Sequence changes in a minibinder against a sigma-70 region 2 protein from Streptomyces

The target was an RNA polymerase sigma-70 region 2 domain-containing protein from Streptomyces, possibly shown here as a single domain. In bacteria, region 2 of such factors helps RNA polymerase recognise promoter DNA.

Target sequence: MKSTDTPARRPGSLDDLLVKVGRGDRDAFGQLYDRITPLLLSRRQVGGATPDEAADQVRAGLVRLWRDAPGYPPGSGAMAWIWHHSHP

The binder was a helical minibinder of 93 residues.

Starting binder sequence: MSEEAIELFKREIKAFLDHIKKQYGISDEVREKLIREIDKVDPNDEAALRSAFKSIARVLKKENPSIDADLLGEALAMQAALAMERAKEREKQ

Backbone model:
């Protein structure tokens, strides 16, 4: 049924989720959201944001991430990519 | 890096750790242990930093198994890179 087997990419890995997000997979986006949002909130608040400001900034950054994800090069370092593309 | 820059860097890492502690309900005992690990690290030794962040993430996961240790270790490394950038910018002023 599969026409090709690619080298092992771990299901559920951050890389796997990000590739799927780039293809428009909303379930993958939800899973990515759940995993990274606590860390992104911490980043904003360490930078001086109030909790409400941090929530707004993370929301805006996740919109940007959604728009940019089709350009993610698979296997290039998902966390670093997310960190750079989730700024508001 | 100057001593002032190193202190700023460590302060920012500790602040991020304290936010993680709040989000995941980490005990004061574990926090104090991790603060000591941060205080010992040489921020100019990239390998030691990476090793320290992996160790910190594993300790946190041991206390709260819902933590993704690999993800948290990467987040610590990224936050440290930002803290280093800010500390070096301050030295130029």
């Amino acid at each position: 049924m599969k026409s090709t087997d690619t080298p092992a990419r771990r299901p559920g890995s951050l890389d796997d989720l990000l590739v799927k997000v780039g293809r428009g997979d909303r379930d993958a986006f939800g899973q990515l959201y759940d995993r990274i949002t606590p860390l992104l909130l911490s980043r904003r608040q360490v930078g001086g944001a109030t909790p409400d400001e941090a929530a707004d900034q993370v929301r805006a950054g996740l919109v940007r991430l959604w728009r940019d994800a089709p350009g993610y090069p698979p296997g290039s370092g998902a966390m670093a990519w997310i960190w750079h593309h989730s700024h508001p | 890096m100057s001593e002032e820059a190193i202190e700023l860097f460590k302060r920012e890492i500790k602040a991020f750790l304290d936010h993680i502690k709040k989000q995941y309900g980490i005990s004061d005992e574990v926090r104090e242990k991790l603060i000591r690990e941060i205080d010992k690290v040489d921020p100019n030794d990239e390998a030691a930093l990476r090793s320290a962040f992996k160790s910190i993430a594993r300790v946190l996961k041991k206390e709260n198994p819902s933590i993704d240790a690999d993800l948290l270790g990467e987040a610590l490394a990224m936050q440290a890179a930002l803290a280093m950038e800010r500390a070096k910018e301050r030295e130029k002023q």

The site considered on the target was mostly helical. Leu14, Pro38, Leu39, Leu41, Val46, Met79, Ala80 and Trp83 gave it a largely nonpolar character, Pro11 lay in a loop, and Ser42, Gln45 and His84 added polar groups. Arg35 and Arg43 brought positive charge. All structures and outcomes below were computed by a prediction model; none has been tested at the bench. The starting binder had no reliably modelled placement on the target, so its contacts could not be described. Each round mutated the best design so far, called the template.

1. The first round combined F16L and Q23I in helix 1 of the binder with E74D and L82F in helix 4. No dependable contacts were known for the old residues. Predicted binding was reduced, and the template stayed as it was. The mutant had no trustworthy placement either, so the contacts could not explain the result.

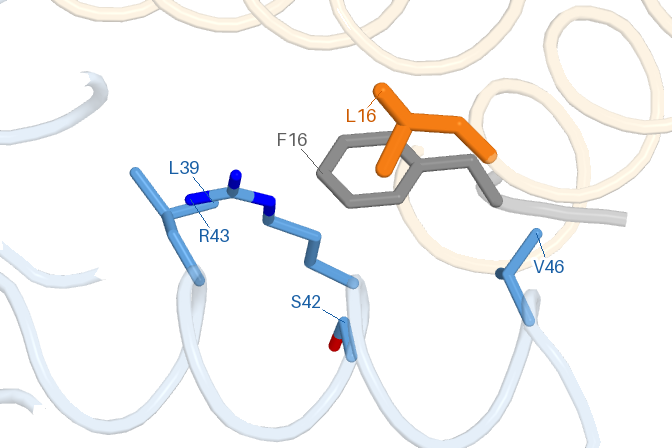
Close-up of F16L, with the old side chain gray, the new one orange, and target residues Leu39, Ser42, Arg43 and Val46 blue. Only one of the repeated predictions is pictured each time, with dashes for its possible hydrogen bonds; a bond that most other predictions lack is treated as absent in the text.

2. Next came E12Y in helix 1, with L72G, E74A and M78Q in helix 4, again without reliable contacts for the original side chains. The set was predicted to be damaging, and it was not kept. No confident interface emerged. Glycine loosens helices, which may have contributed, but the four mutations cannot be separated.

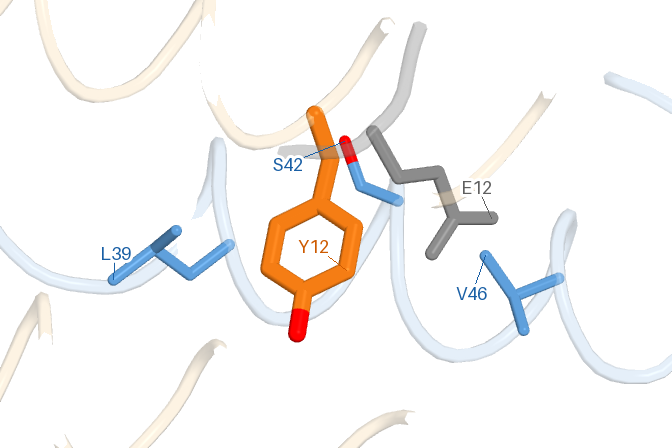
Close-up of E12Y, the old binder laid onto the new pose, with target residues Leu39, Ser42 and Val46.

3. The third round paired F16M with Q23R, both in helix 1, where the template still offered no clear contacts. Predicted affinity fell and the template was retained. With the mutant's placement also uncertain, neither substitution could be singled out.

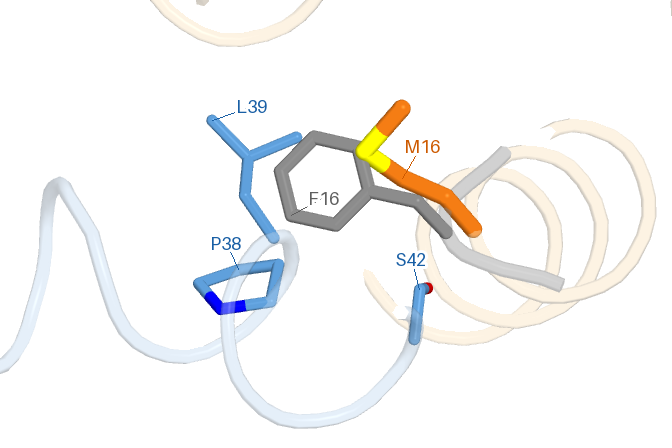
Close-up of F16M, the old binder laid onto the new pose, with target residues Pro38, Leu39 and Ser42.

4. A single mutation followed: I26L, in the loop after helix 1, at a residue whose surroundings in the complex were unknown. It was predicted to be advantageous and became part of the template. Leu26 itself made no lasting contact with the target, so the gain had no visible explanation at the interface.

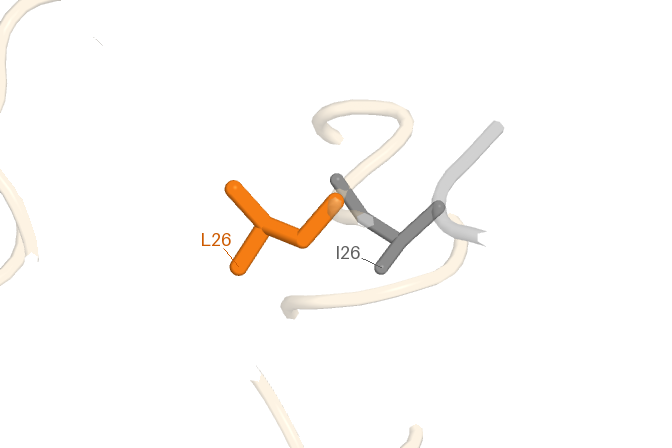
Close-up of I26L, with no target residue close enough to be drawn.

5. This round joined H19F in helix 1, F53R in helix 3, D68E in the loop before helix 4, and L82D in helix 4. In the template, His19 lay against the target's Ser42, Gln45 and Val46, Phe53 had no stable partner, Asp68 formed a salt bridge with Arg35, and Leu82 only grazed Arg43 and Trp83. The modelled interface improved greatly, and all four mutations were carried forward. Phe19 kept the contacts of His19, Arg53 remained without a partner, and Glu68 touched Arg35 only lightly. Asp82 gained a salt bridge with Arg43 and a hydrogen bond to Trp83. Opposite charges meeting at Arg43 probably helped, though the share of each mutation is unknown.

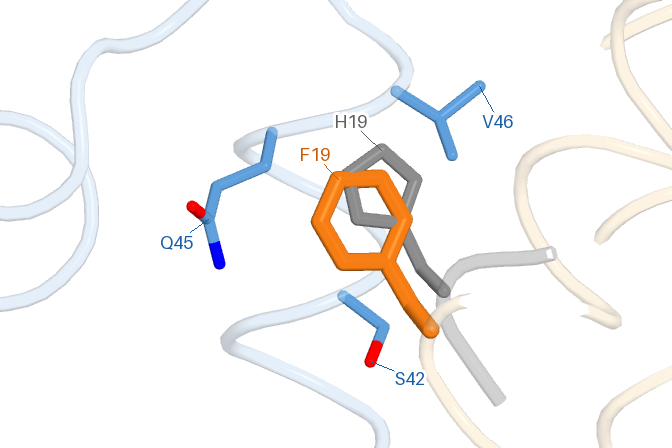
Close-up of H19F, with target residues Ser42, Gln45 and Val46.

6. Y24E in helix 1 was then combined with D82E in helix 4. Tyr24 had rested on Pro38 and Leu39 and hydrogen-bonded to the backbone of Arg35, while Asp82 held Arg43 and Trp83 as described above. Predicted affinity fell sharply, and the template was kept. The reliable placement was lost. Glutamate cannot supply tyrosine's aromatic surface beside Pro38 and Leu39, a likely part of the problem, but the longer acid at 82 may also have mattered.

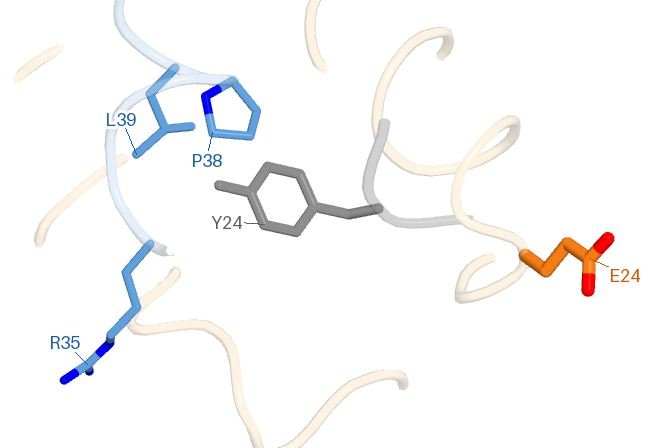
Close-up of Y24E, the variant laid onto the earlier design's pose, with target residues Arg35, Pro38 and Leu39.

7. E12N in helix 1 was tested with L72V in helix 4. Glu12 had packed against Val46, and Leu72 had made marginal contact with Leu39. The pair was expected to enhance affinity, and both mutations entered the template. Asn12 touched Val46 more lightly and Val72 stayed at the margin of Leu39, while the unchanged Ile20 gained contact with Ser42. These small shifts did not clearly account for the improvement.

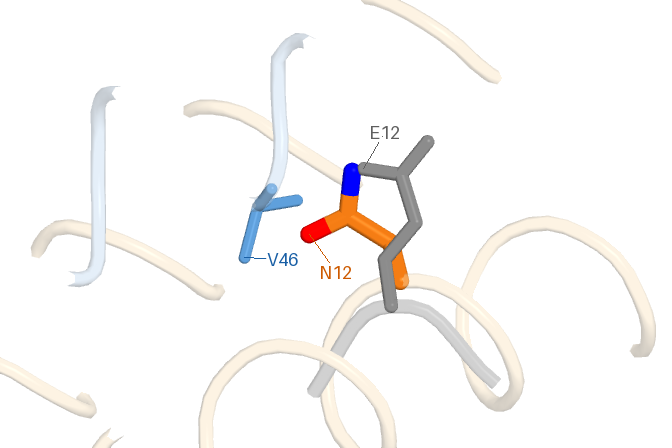
Close-up of E12N, with target residue Val46.

8. Four contact positions changed together: F16M, F19I and Y24R in helix 1, and L71D in helix 4. Phe16 had covered Ser42, Arg43, Val46 and Trp83; Phe19 had met Ser42, Gln45 and Val46; Tyr24 had lain on Pro38 and Leu39; and Leu71 had sat among Leu14, Arg35, Leu39 and Met79. The combination was predicted to be severely damaging and was dropped. No confident interface remained. Placing a charged aspartate near Leu14, Leu39 and Met79 was plausibly costly, though the other three changes were confounded with it.

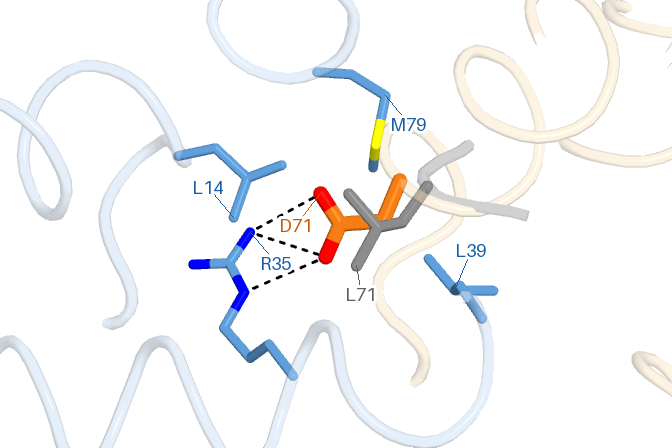
Close-up of L71D, with target residues Leu14, Arg35, Leu39 and Met79.

9. A15Q and Q23L in helix 1 were joined by M78L and Q79L in helix 4. Ala15 had brushed Val46, Gln23 had contacted Pro38 and Leu41, Met78 had packed on Ala80 and Trp83, and Gln79 had lightly touched Arg43, Val46 and Trp83. Predicted binding was reduced, so the template did not change. Gln15 still only brushed Val46, and Leu23 kept Pro38 but lost Leu41. Leu78 added Met79, Leu79 packed more firmly on Val46 and Trp83, and Asn12 closed on Val46. Phe16, however, lost Arg43, Val46 and Trp83, and the new nonpolar contacts may not have made up for that.

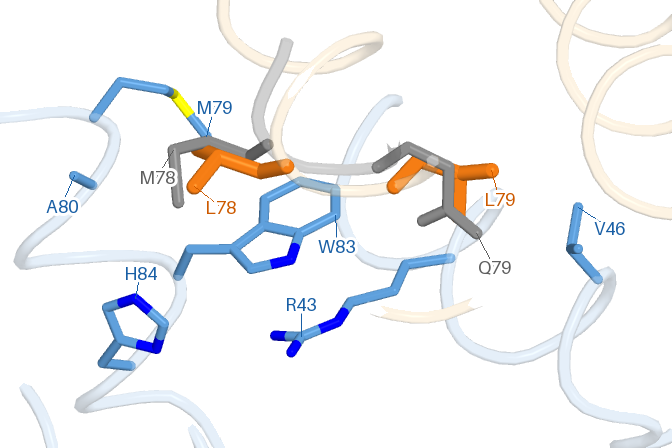
Close-up of M78L and Q79L, with target residues Arg43, Val46, Met79, Ala80, Trp83 and His84.

10. F16I was tried alone. Phe16 in helix 1 had been packed against Ser42, Arg43, Val46 and Trp83. The mutation was predicted to be highly damaging, and Phe16 was retained. The modelled placement was no longer reliable. Isoleucine is smaller and has no aromatic ring, so it probably filled this space poorly; here the loss can be assigned to position 16 itself.

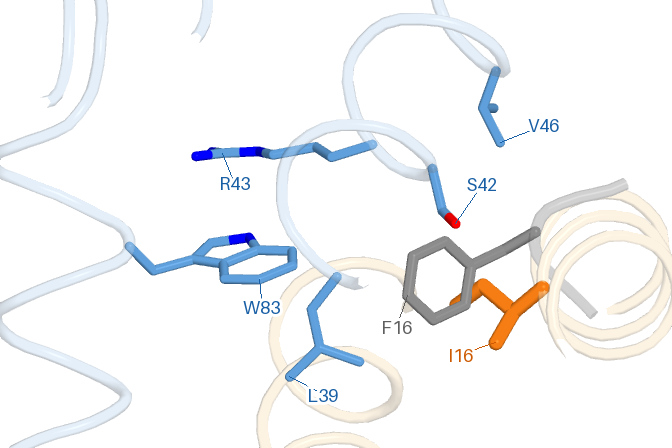
Close-up of F16I, the variant laid onto the earlier design's pose, with target residues Leu39, Ser42, Arg43, Val46 and Trp83.

11. In helix 4, A75F was paired with D82Y. Ala75 had fitted against Leu39 and Trp83, and Asp82 had bonded to Arg43 and Trp83. The modelled interface deteriorated badly, leaving the template in place. Confidence in the pose disappeared. Phenylalanine may have been too bulky for a spot occupied by alanine, while tyrosine removed the negative charge facing Arg43; the two effects could not be divided.

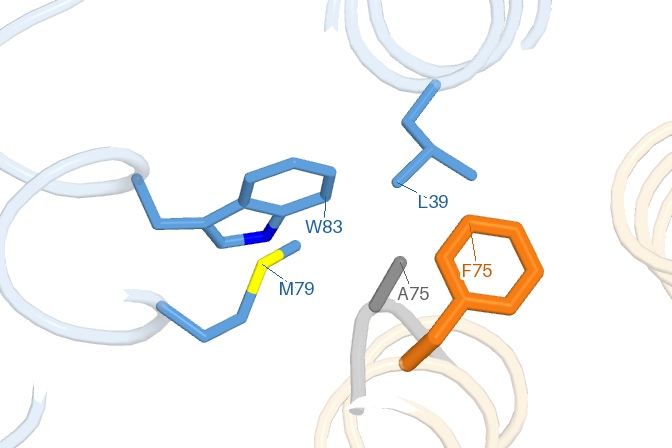
Close-up of A75F, with target residues Leu39, Met79 and Trp83.

12. This set held F19A in helix 1, E63D in helix 3, and L71I and M78L in helix 4. Phe19, Leu71 and Met78 had the contacts already given, whereas Glu63 had no steady one. Predicted affinity dropped steeply, and none of the four was adopted. The binder shifted on the target: Ala19 met only Pro38, Ile71 kept Leu14 and Met79 but lost Arg35 and Leu39, and Leu78 added Met79. Phe16 exchanged Ser42, Arg43 and Val46 for Pro38 and Leu39, and Ala15 reached Ser42. Asp63 still touched nothing steadily. The small alanine at 19 may have left a gap, but the mutations were not tested apart.

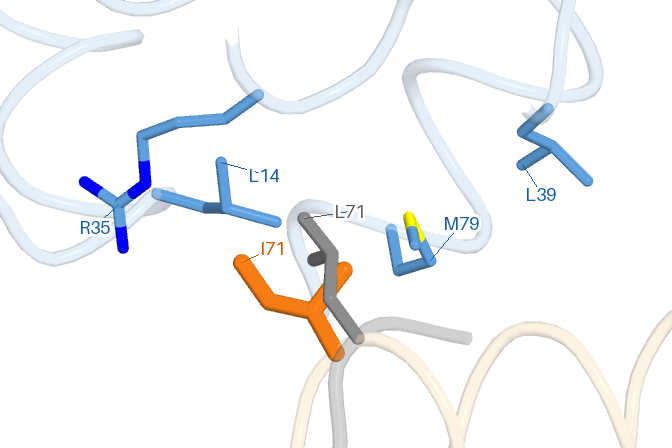
Close-up of L71I, with target residues Leu14, Arg35, Leu39 and Met79.

13. E74Q and M78N altered neighbouring turns of helix 4. Glu74 had packed on Met79, and Met78 on Ala80 and Trp83. The pair was predicted to be strongly damaging, so both original residues stayed. No dependable contacts survived. Asparagine is shorter and more polar than methionine, a probable handicap beside Ala80 and Trp83, although E74Q may have contributed.

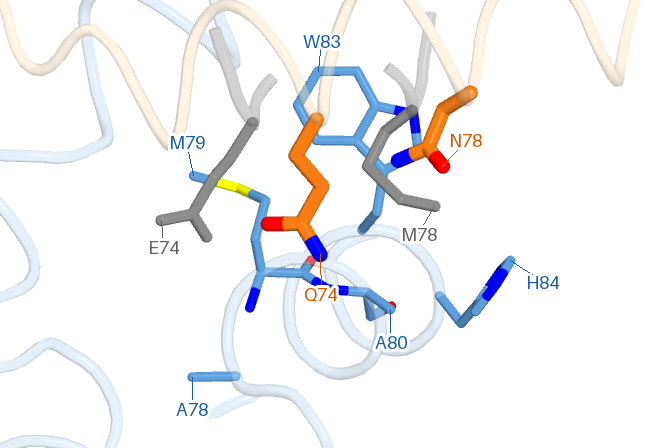
Close-up of M78N and E74Q, the variant laid onto the earlier design's pose, with target residues Ala78, Met79, Ala80, Trp83 and His84.

14. F16V in helix 1 was combined with L71R, E74K and M78Q in helix 4, replacing four residues that all faced the target in the template. Predicted binding was greatly reduced, and the template stood. The pose could not be modelled with confidence. Arg71 would have brought positive charge towards the target's Arg35, a likely source of repulsion, but the result belongs to the whole set.

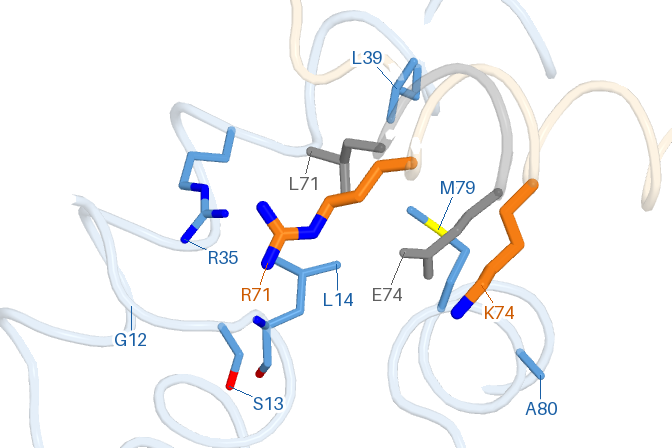
Close-up of L71R and E74K, the variant laid onto the earlier design's pose, with target residues Gly12, Ser13, Leu14, Arg35, Leu39, Met79 and Ala80.

15. F19N in helix 1, V30A and R36A in helix 2, and M78P in helix 4 were introduced together. Phe19 and Met78 were contact residues; Val30 and Arg36 had no steady partners. The set was expected to reduce affinity severely and was rejected. It left no reliable interface. Proline commonly disrupts helices, so M78P was a plausible contributor, alongside the loss of the aromatic ring at 19.

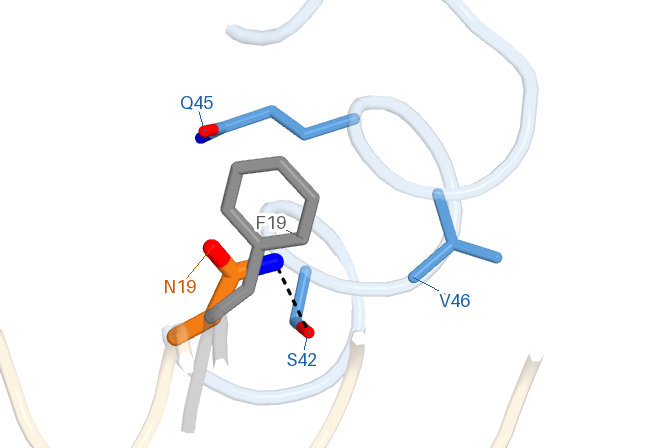
Close-up of F19N, with target residues Ser42, Gln45 and Val46.

16. F16Y and F19H in helix 1 were combined with E68D in the loop and D82Y in helix 4. Phe16, Phe19 and Asp82 had their earlier contacts, while Glu68 had both packed on Arg35 and formed a salt bridge with it. Predicted affinity fell heavily, and the template was unchanged. The pose moved. Tyr16 now met Pro38 and Leu39; His19 touched Pro38, Leu41 and Ser42 and hydrogen-bonded to Gln45; Asp68 kept only the salt bridge; and Tyr82 packed on Trp83 without the link to Arg43. Asn12 gained Val46, Met78 gained Met79, Ile20 traded Leu39 and Ser42 for Pro38, and Tyr24 lost Pro38. The missing charge pair at Arg43 may have weakened the arrangement, but four mutations were involved.

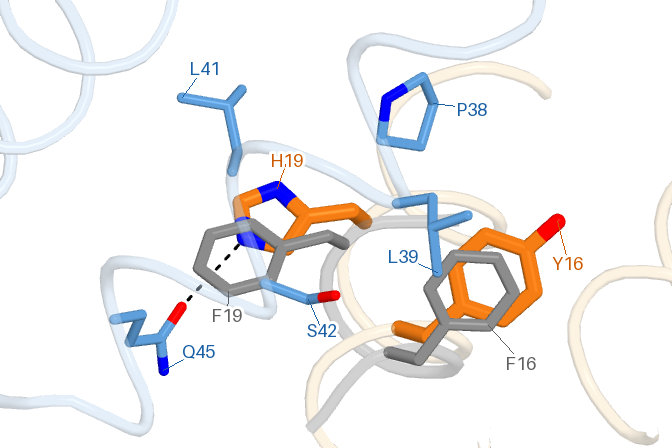
Close-up of F16Y and F19H, the old binder laid onto the new pose, with target residues Pro38, Leu39, Leu41, Ser42 and Gln45.

The best design overall was the template formed in round 7, carrying I26L, H19F, F53R, D68E, L82D, E12N and L72V. It was predicted to bind far better than the starting design, through a confidently modelled interface.

Final binder sequence: MSEEAIELFKRNIKAFLDFIKKQYGLSDEVREKLIREIDKVDPNDEAALRSARKSIARVLKKENPSIEADLVGEALAMQAADAMERAKEREKQ

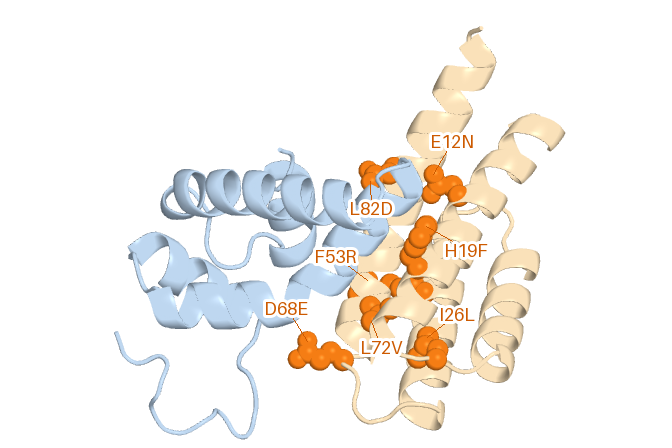
The whole final complex, with the target pale blue, the binder pale orange, and the side chains that differ from the start shown as orange spheres.

The predictions favour a binder that lays two helices, 1 and 4, on this target. In helix 1, phenylalanine at 16 was the best-supported choice: isoleucine alone was heavily penalised, and leucine, methionine, valine and tyrosine appeared only in losing sets. Phenylalanine at 19 and tyrosine at 24 suited the surface around Pro38, Leu39, Ser42 and Val46, with Ile20 and Gln23 adding support. In helix 4, the predictions favoured leucine at 71, small alanine at 75 and methionine at 78 against the nonpolar area around Leu39, Met79 and Trp83, with Glu74 beside Met79. Acids suited the arginines: Glu68 for Arg35 and Asp82 for Arg43. The variants argue against shrinking Phe16, and more tentatively against charge at 24 or 71, bulk at 75, polar residues or proline at 78, and loss of the acid at 82. Apart from F16I, the losing mutations came in groups, so those cautions remain provisional. Finally, I26L was predicted to help without touching the target, a reminder that contacts alone do not explain every gain.